Nanobody design against a Lachnospiraceae core-binding domain protein

Target, a core-binding (CB) domain-containing protein from Lachnospiraceae (possibly a single domain of it): MNEHLSAFVGYLTDKEKSKSTIESYTRYVKKFLKYVDGNEITKELVMQYRELLERKGSAYSTINLILISINCYFLILEFDLKITD

Starting nanobody, numbered sequentially along the chain: QVQLQESGGGLVQPGGSLRLSCAASGFTVSNAIVGWFRQAPGKEREFVAASLSRVGSTNYADSVKGRFTISTDNAKNTVYLQMNSLNSGDTAVYYCAAHINRGGLTLTGSGMDYWGQGTQVTVSS

Computed backbone of the complex, before any changes:
């Protein structure tokens, strides 16, 4: 899990994101992974998380950034899995 | 019907360069993970380089970093591997391979979905 977060941070650094942006996106992904609690990450689980954020009253723009961060993390994770073997 | 066709292999002297091409049909390379793997005689196939075009991410095996560059021409739906400073350890059959994301956040198993037939690269003294 932490190894995949390192790859995600590396990707954001390579894309020259600001320190504050990297910290925010990483925090978003960490909170999501805590919600997952080691379960399989599925579309259904992500949709449940979105509903949780909506019920908590998070702004739509904030929810969108969170989902973008999660999607990017997932793409990088899949990339690492496909090239590792 | 997904197809990957490699070209550009051949015989080259140590220190030389080659550019491999992987022409893809049946999918759009910008929506896929496309990469290069190689297999030397008597050895297991190993990762060389790959691109995830949707987010502009690339990865390289340590043995080729700084010498090889993967790139994509979306208009030709083709992925390239520029190989510089070649040495005898680079002699292998090079395969293009792809994984097509079918949408969403679904993780699939390890390994690429589609493979080309390979192109031989030989570095001889």
């Amino acid at each position: 899990m932490n190894e995949h977060l390192s790859a995600f941070v590396g990707y954001l650094t390579d894309k020259e994101k600001s320190k504050s942006t990297i910290e925010s996106y990483t925090r978003y992904v960490k909170k999501f992974l805590k919600y997952v609690d080691g379960n399989e990450i599925t579309k259904e689980l992500v949709m449940q998380y979105r509903e949780l954020l909506e019920r908590k009253g998070s702004a739509y723009s904030t929810i969108n950034l969170i989902l973008i961060s999660i999607n990017c993390y997932f793409l990088i994770l899949e990339f690492d899995l496909k090239i590792t073997d | 019907q997904v197809q990957l066709q490699e070209s550009g292999g051949g015989l080259v002297q140590p220190g030389g360069s080659l550019r491999l091409s992987c022409a893809a049909s049946g999918f759009t390379v910008s929506n896929a993970i496309v990469g290069w793997f190689r297999q030397a005689p008597g050895k297991e196939r190993e990762f060389v380089a790959a691109s995830l075009s949707r987010v502009g991410s690339t990865n390289y095996a340590d043995s080729v970093k700084g010498r090889f560059t993967i790139s994509t021409d979306n208009a030709k739906n083709t992925v390239y591997l520029q190989m510089n400073s070649l040495n005898s350890g680079d002699t292998a059959v090079y395969y293009c391979a792809a994984h097509i994301n079918r949408g969403g956040l679904t993780l699939t198993g390890s390994g690429m979905d589609y493979w080309g037939q390979g192109t031989q690269v030989t570095v001889s003294s």

All structures and binding outcomes here are computational predictions, and none has been measured.

Trial 1. The change is N101K in the binder's CDR3. The starting design has no reliable placement on the target, so N101 has no assignable contacts. With N101K included, the binder is expected to underperform the starting design. The lysine variant is no easier to place, and contacts cannot explain the decline. The starting sequence remains the working design.

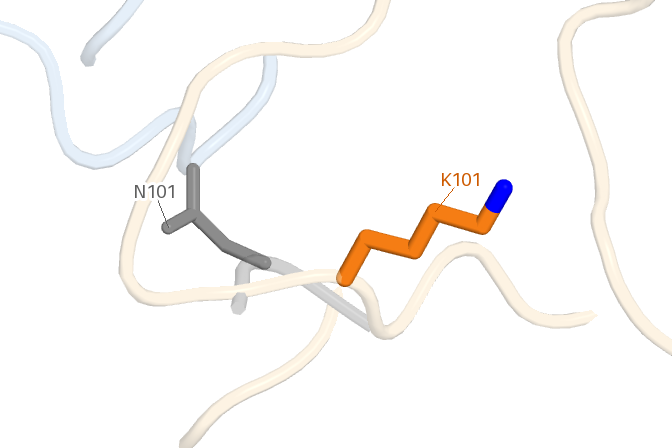
N101K, with the old binder laid onto the new pose, the old side chain gray and the new one orange; target residues, blue in close-ups, are too distant to appear here. Dashes in these pictures mark polar contacts in a single prediction; the discussion ignores those that don't recur across predictions.

Trial 2. T58M in CDR2 is combined with G104E and T106M in CDR3, all at positions without established partners. When these changes are modeled, the complex is destabilized. The binding geometry stays uncertain, leaving the cause open, and none is kept.

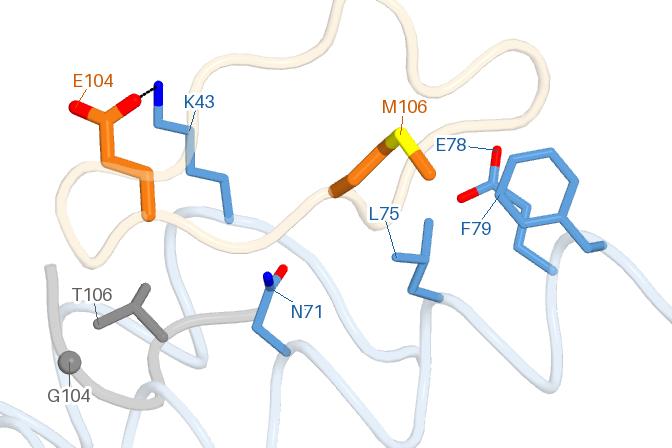
T106M and G104E near target K43, N71, L75, E78 and F79, with the old binder laid onto the new pose.

Trial 3. L52R and G56S alter CDR2, and G111R alters CDR3. What the old residues touch is unknown. The variant shows poorer predicted binding. It finds no dependable pose that might suggest why, so the working design stands.

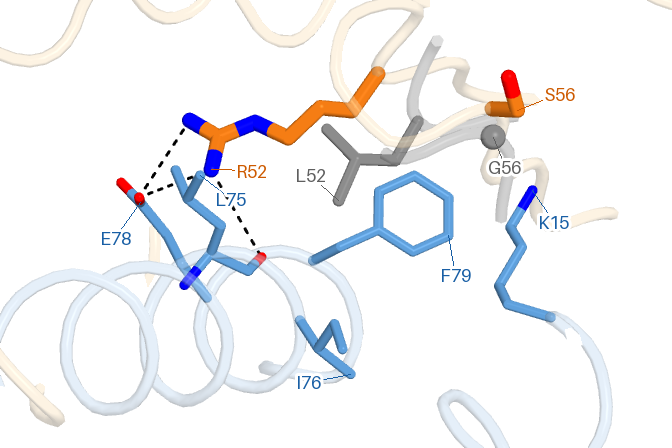
L52R and G56S with target K15, L75, I76, E78 and F79.

Trial 4. S57T and T58G replace neighboring CDR2 residues whose contacts are undefined. As long as this pair is included, the binder is predicted to trail the working design. Again there is no trustworthy interface to interpret, and both changes are dropped.

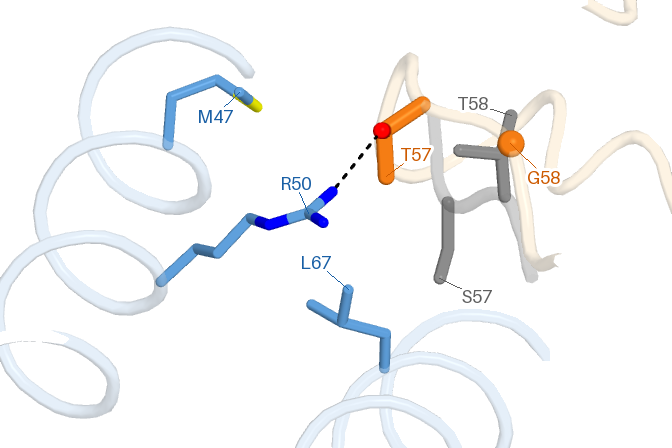
S57T and T58G near target M47, R50 and L67, with the old binder laid onto the new pose.

Trial 5. N59R replaces a CDR2 asparagine that has no known partner. In the model, the complex is greatly stabilized. The binder now takes a defined pose, with R59 lying against target F79 and I83 and forming a salt bridge with D80. Arginine probably suits this spot because its long stem covers hydrophobic surface while its charged tip reaches the adjacent carboxylate. N59R enters the working design.

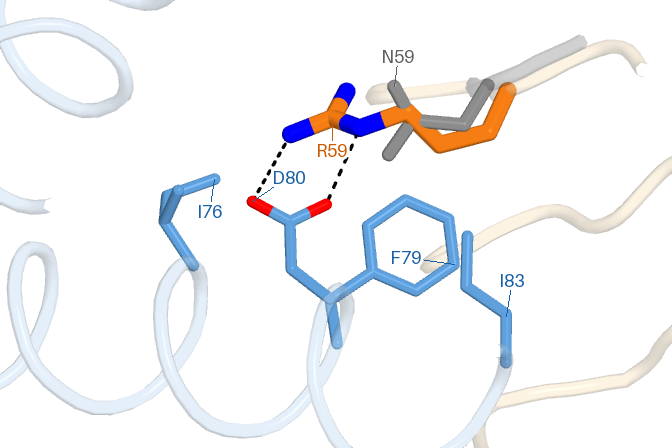
N59R with target I76, F79, D80 and I83.

Trial 6. R54A in CDR2 is paired with G111D in CDR3. R54 has no consistent target contact, while G111 makes a backbone hydrogen bond to target K82. The variant shows far poorer predicted binding. The defined pose is lost. Although aspartate could in principle pair with lysine, it may crowd a close backbone approach here; an effect of R54A cannot be excluded. Neither is kept.

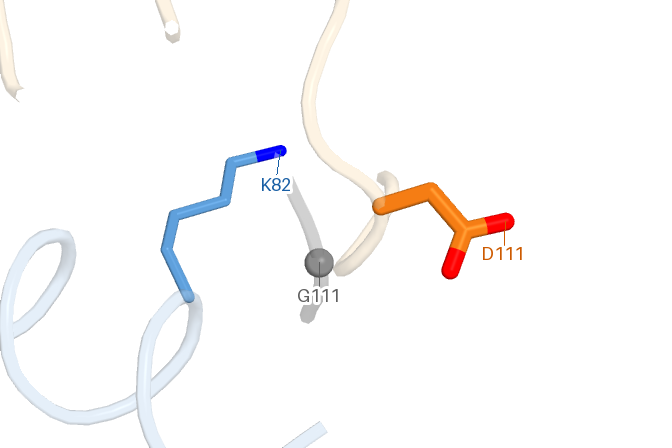
G111D with target K82.

Trial 7. The changes are S51V and V55T in CDR2 and L107F in CDR3. S51 grazes target F79, V55 rests on Y11 with backbone hydrogen bonds to Y11 and K15, and L107 meets L77 and L81. With all three included, the binder is expected to track the working design closely. V51 still grazes F79, T55 keeps the Y11 packing and K15 bond, and F107 adds target F74. Binder L52 gains target I76 while S57 loses Y11. Gains and losses may cancel, and the working design is unchanged.

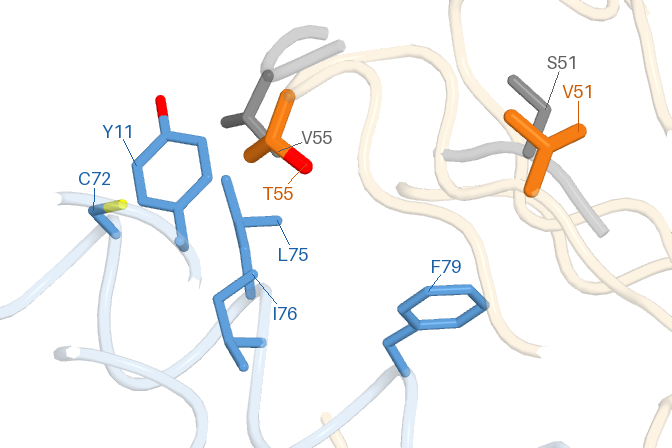
V55T and S51V with target Y11, C72, L75, I76 and F79.

Trial 8. I33N in CDR1 comes with L105V in CDR3. I33 sits against target E78, F79 and K82, and L105 against V46 and F74. When the pair is modeled, the complex is strongly destabilized. No reliable pose remains. A polar asparagine plausibly covers F79 less well than isoleucine, though shortening residue 105 may also contribute. Both are discarded.

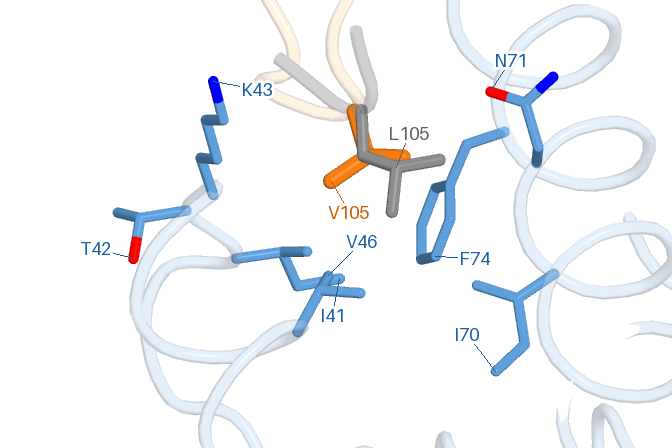
L105V with target I41, T42, K43, V46, I70, N71 and F74.

Trial 9. R59W and L107V replace the arginine that contacts target F79, D80 and I83 and the leucine that contacts L77 and L81. The variant shows much weaker predicted binding. Its placement becomes uncertain. Tryptophan cannot form the D80 salt bridge and valine has less reach than leucine, so either could be responsible. The working design stands.

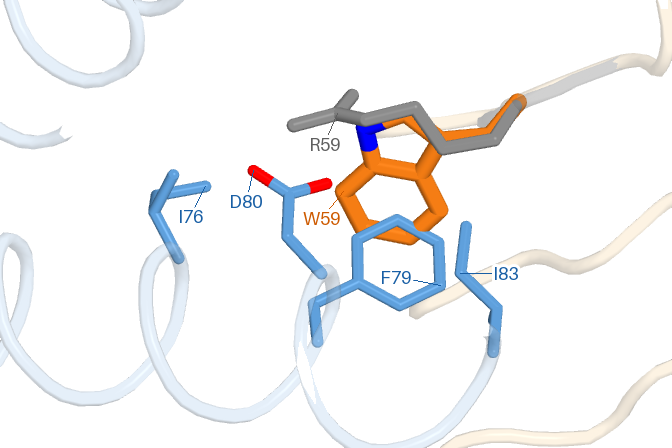
R59W near target I76, F79, D80 and I83, with the variant laid onto the earlier design's pose.

Trial 10. I33H, S57Y and R59Y are made together. All three old residues touch target F79; I33 also meets E78 and K82, S57 meets Y11, and R59 meets D80 and I83. With these changes, the binder is predicted to fall far below the working design. It can no longer be placed with confidence. Three new rings may crowd F79, and the salt bridge is forfeited, but the effects cannot be separated. None is kept.

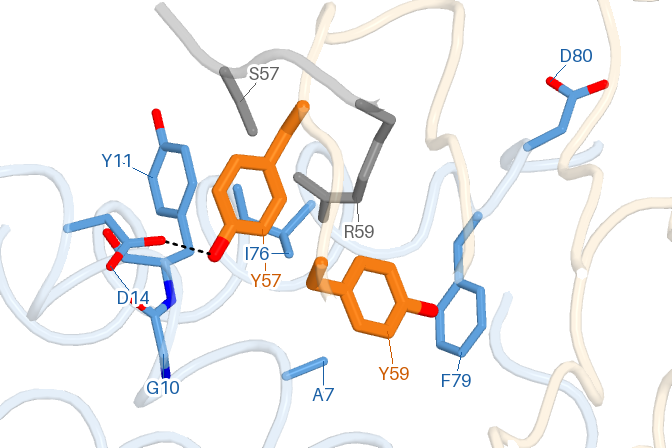
S57Y and R59Y with target A7, G10, Y11, D14, I76, F79 and D80.

Trial 11. V55I in CDR2 is combined with S110T in CDR3. V55 contacts target Y11 and K15, while S110 only brushes L81, K82 and T84. When the pair is modeled, the complex is stabilized. I55 loses the K15 bond but spans Y11, L75 and I76, and T110 rests on T84. Binder F37 gains target I83, and G111 gains a backbone-to-backbone hydrogen bond with T84. Each change adds one carbon, and either or both may tighten the fit. Both are carried forward.

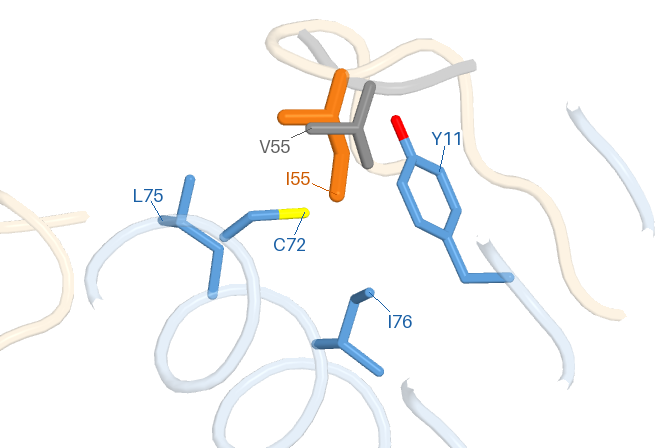
V55I with target Y11, C72, L75 and I76.

Trial 12. S51L in CDR2 accompanies G104I and L105G in CDR3. S51 skims target F79, G104 has no persistent partner, and L105 lies on V46. The variant shows far better predicted binding. I104 now covers target I41, T42, V46 and F74, while G105 and L51 make only glancing contact. Binder N101 gains target L75, L107 gains F74, and T110 shifts from T84 to L81, although T108 and G109 each lose a hydrogen bond to K82. Moving the hydrophobic side chain one position earlier probably aims it better at this patch, but no change is tested alone. All three join the working design.

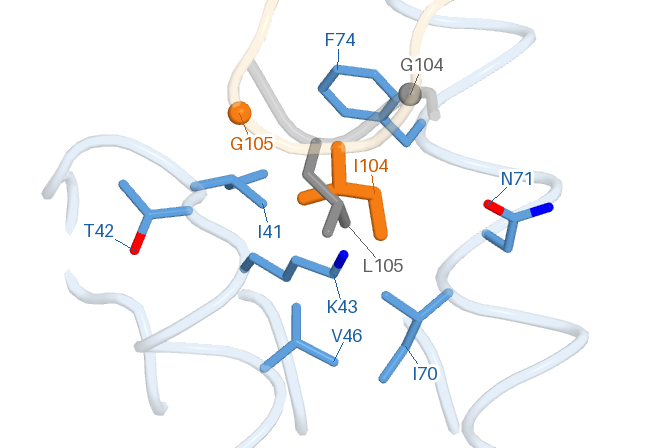
G104I and L105G with target I41, T42, K43, V46, I70, N71 and F74.

Trial 13. The changes are L51I, R59G and T108V. L51 lightly touches target F79, R59 engages F79, D80 and I83, and T108 has a backbone hydrogen bond to K82. As long as these are included, the binder is expected to underperform the working design by a wide margin. The pose becomes undefined. Removing the arginine's packing and charge is the likeliest cause, given trial 5, though the other changes may contribute. The set is dropped.

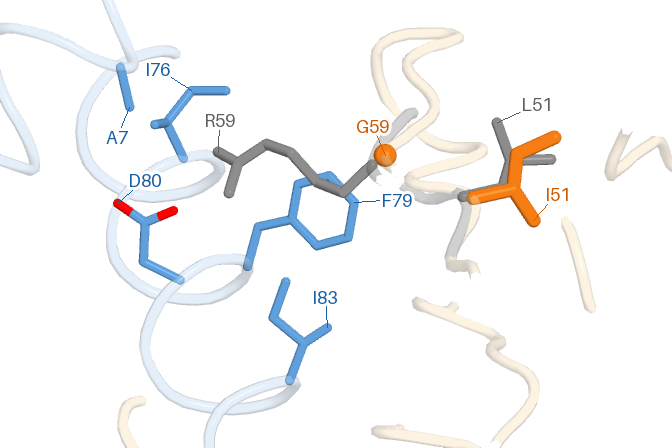
R59G and L51I near target A7, I76, F79, D80 and I83, with the variant laid onto the earlier design's pose.

Trial 14. L52Y is combined with N101S and R102Q. L52 lies against target L75 and F79, N101 touches L75 and hydrogen-bonds to E78, and R102 grazes E78. In the model, the complex is destabilized. Y52 keeps the leucine's partners and adds packing and a hydrogen bond with E78. S101 retains its E78 bond but loses L75, Q102 remains marginal, and binder I55 loses target I76. The extra polar contact may not repay the lost hydrophobic coverage. None is kept.

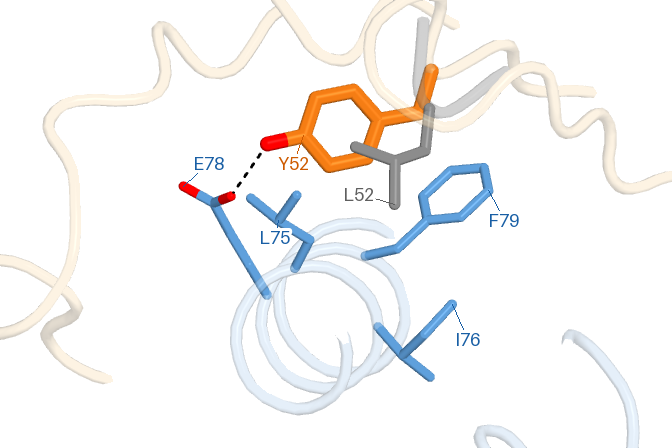
L52Y with target L75, I76, E78 and F79.

Trial 15. I55V and R59N restore starting residues, alongside L107I. I55 covers target Y11, L75 and I76; R59 engages F79, D80 and I83; and L107 meets F74, E78, L81 and K82. The variant shows far poorer predicted binding. V55 packs against Y11 alone, N59 keeps F79 and I83 without the salt bridge, and I107 touches only L77 and E78. Binder I104 also loses target I41 and T42. The missing charge pair and thinner packing probably both matter. The working design stands.

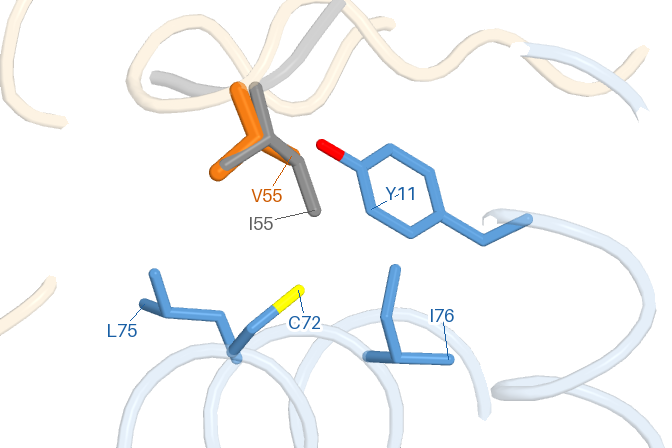
I55V with target Y11, C72, L75 and I76.

Trial 16. I33T, L52S and I55V introduce smaller side chains. I33 contacts target E78, F79 and K82; L52 contacts L75 and F79; and I55 contacts Y11, K15, L75 and I76. With these included, the binder is predicted to lag far behind the working design. T33 and S52 each retain only F79, whereas V55 keeps its packing and loses the K15 bond. Binder R54 picks up target L75, but N101 loses it, and S57 leaves Y11 and F79. This pattern suggests that hydrophobic bulk at 33 and 52 supports neighboring contacts too. The changes are discarded.

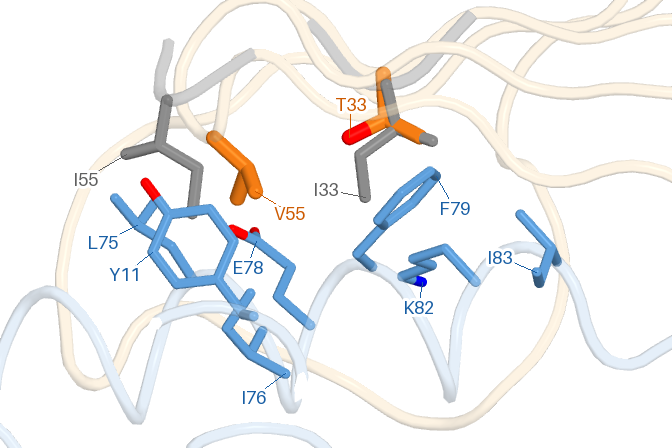
I55V and I33T with target Y11, L75, I76, E78, F79, K82 and I83.

Trial 17. G109F replaces a CDR3 glycine that brushes target L81 and K82. When it is modeled, the complex is greatly destabilized. F109 makes only faint contact with K82, and binder L107 loses target F74. The ring gains little, and the loop may need glycine's small size or backbone freedom to position L107. The change is not kept.

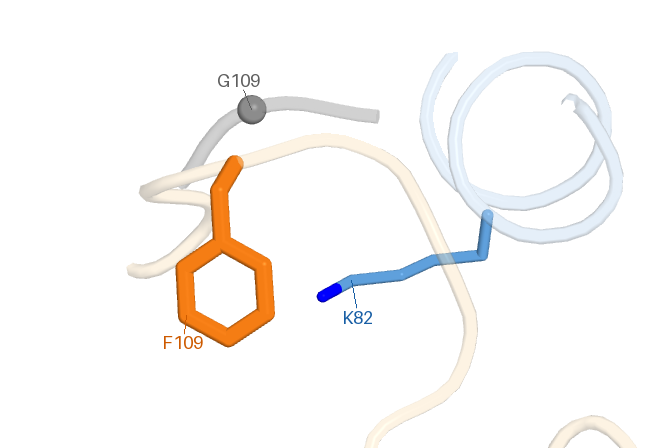
G109F with target K82.

The best design overall comes from trial 12. It carries S51L, V55I, N59R, G104I, L105G and S110T and is predicted to bind far better than the start.

Final sequence: QVQLQESGGGLVQPGGSLRLSCAASGFTVSNAIVGWFRQAPGKEREFVAALLSRIGSTRYADSVKGRFTISTDNAKNTVYLQMNSLNSGDTAVYYCAAHINRGIGTLTGTGMDYWGQGTQVTVSS

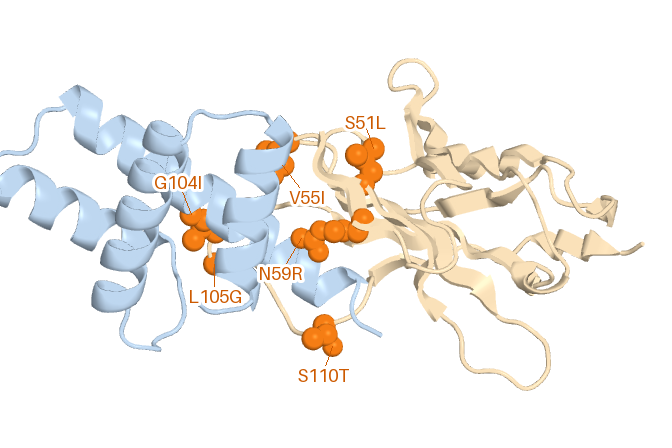
The whole final complex, with the target pale blue, the binder pale orange and side chains that differ from the start as orange spheres.

The predictions favor a binder that covers the target's hydrophobic surface from F74 to I83 and pairs with the charges in and beside it. The clearest preference is arginine at binder position 59, which lies on target F79 and I83 and bridges to D80. Aliphatic side chains appear to suit binder positions 33 and 52, beside target F79. Isoleucine at 55, facing target Y11, and isoleucine at 104 followed by glycine, facing V46 and F74, are also favored, though their support comes from combined changes. Position 107 suits leucine and, in one combination, tolerates phenylalanine.

Around this core, the modeled interface uses binder H99 and N101 to hydrogen-bond with target E78, and D113 and framework R45 to form salt bridges with K82 and D85, respectively. Framework F37 and F47 cover target I83, while the backbone of binder G111 and M112 pairs with that of target L81, K82 and T84. The predictions favor keeping glycine at 109 and, less certainly, at 111. They disfavor replacing R59, adding a bulky ring at 109, and combinations that put polar residues at 33 or 52.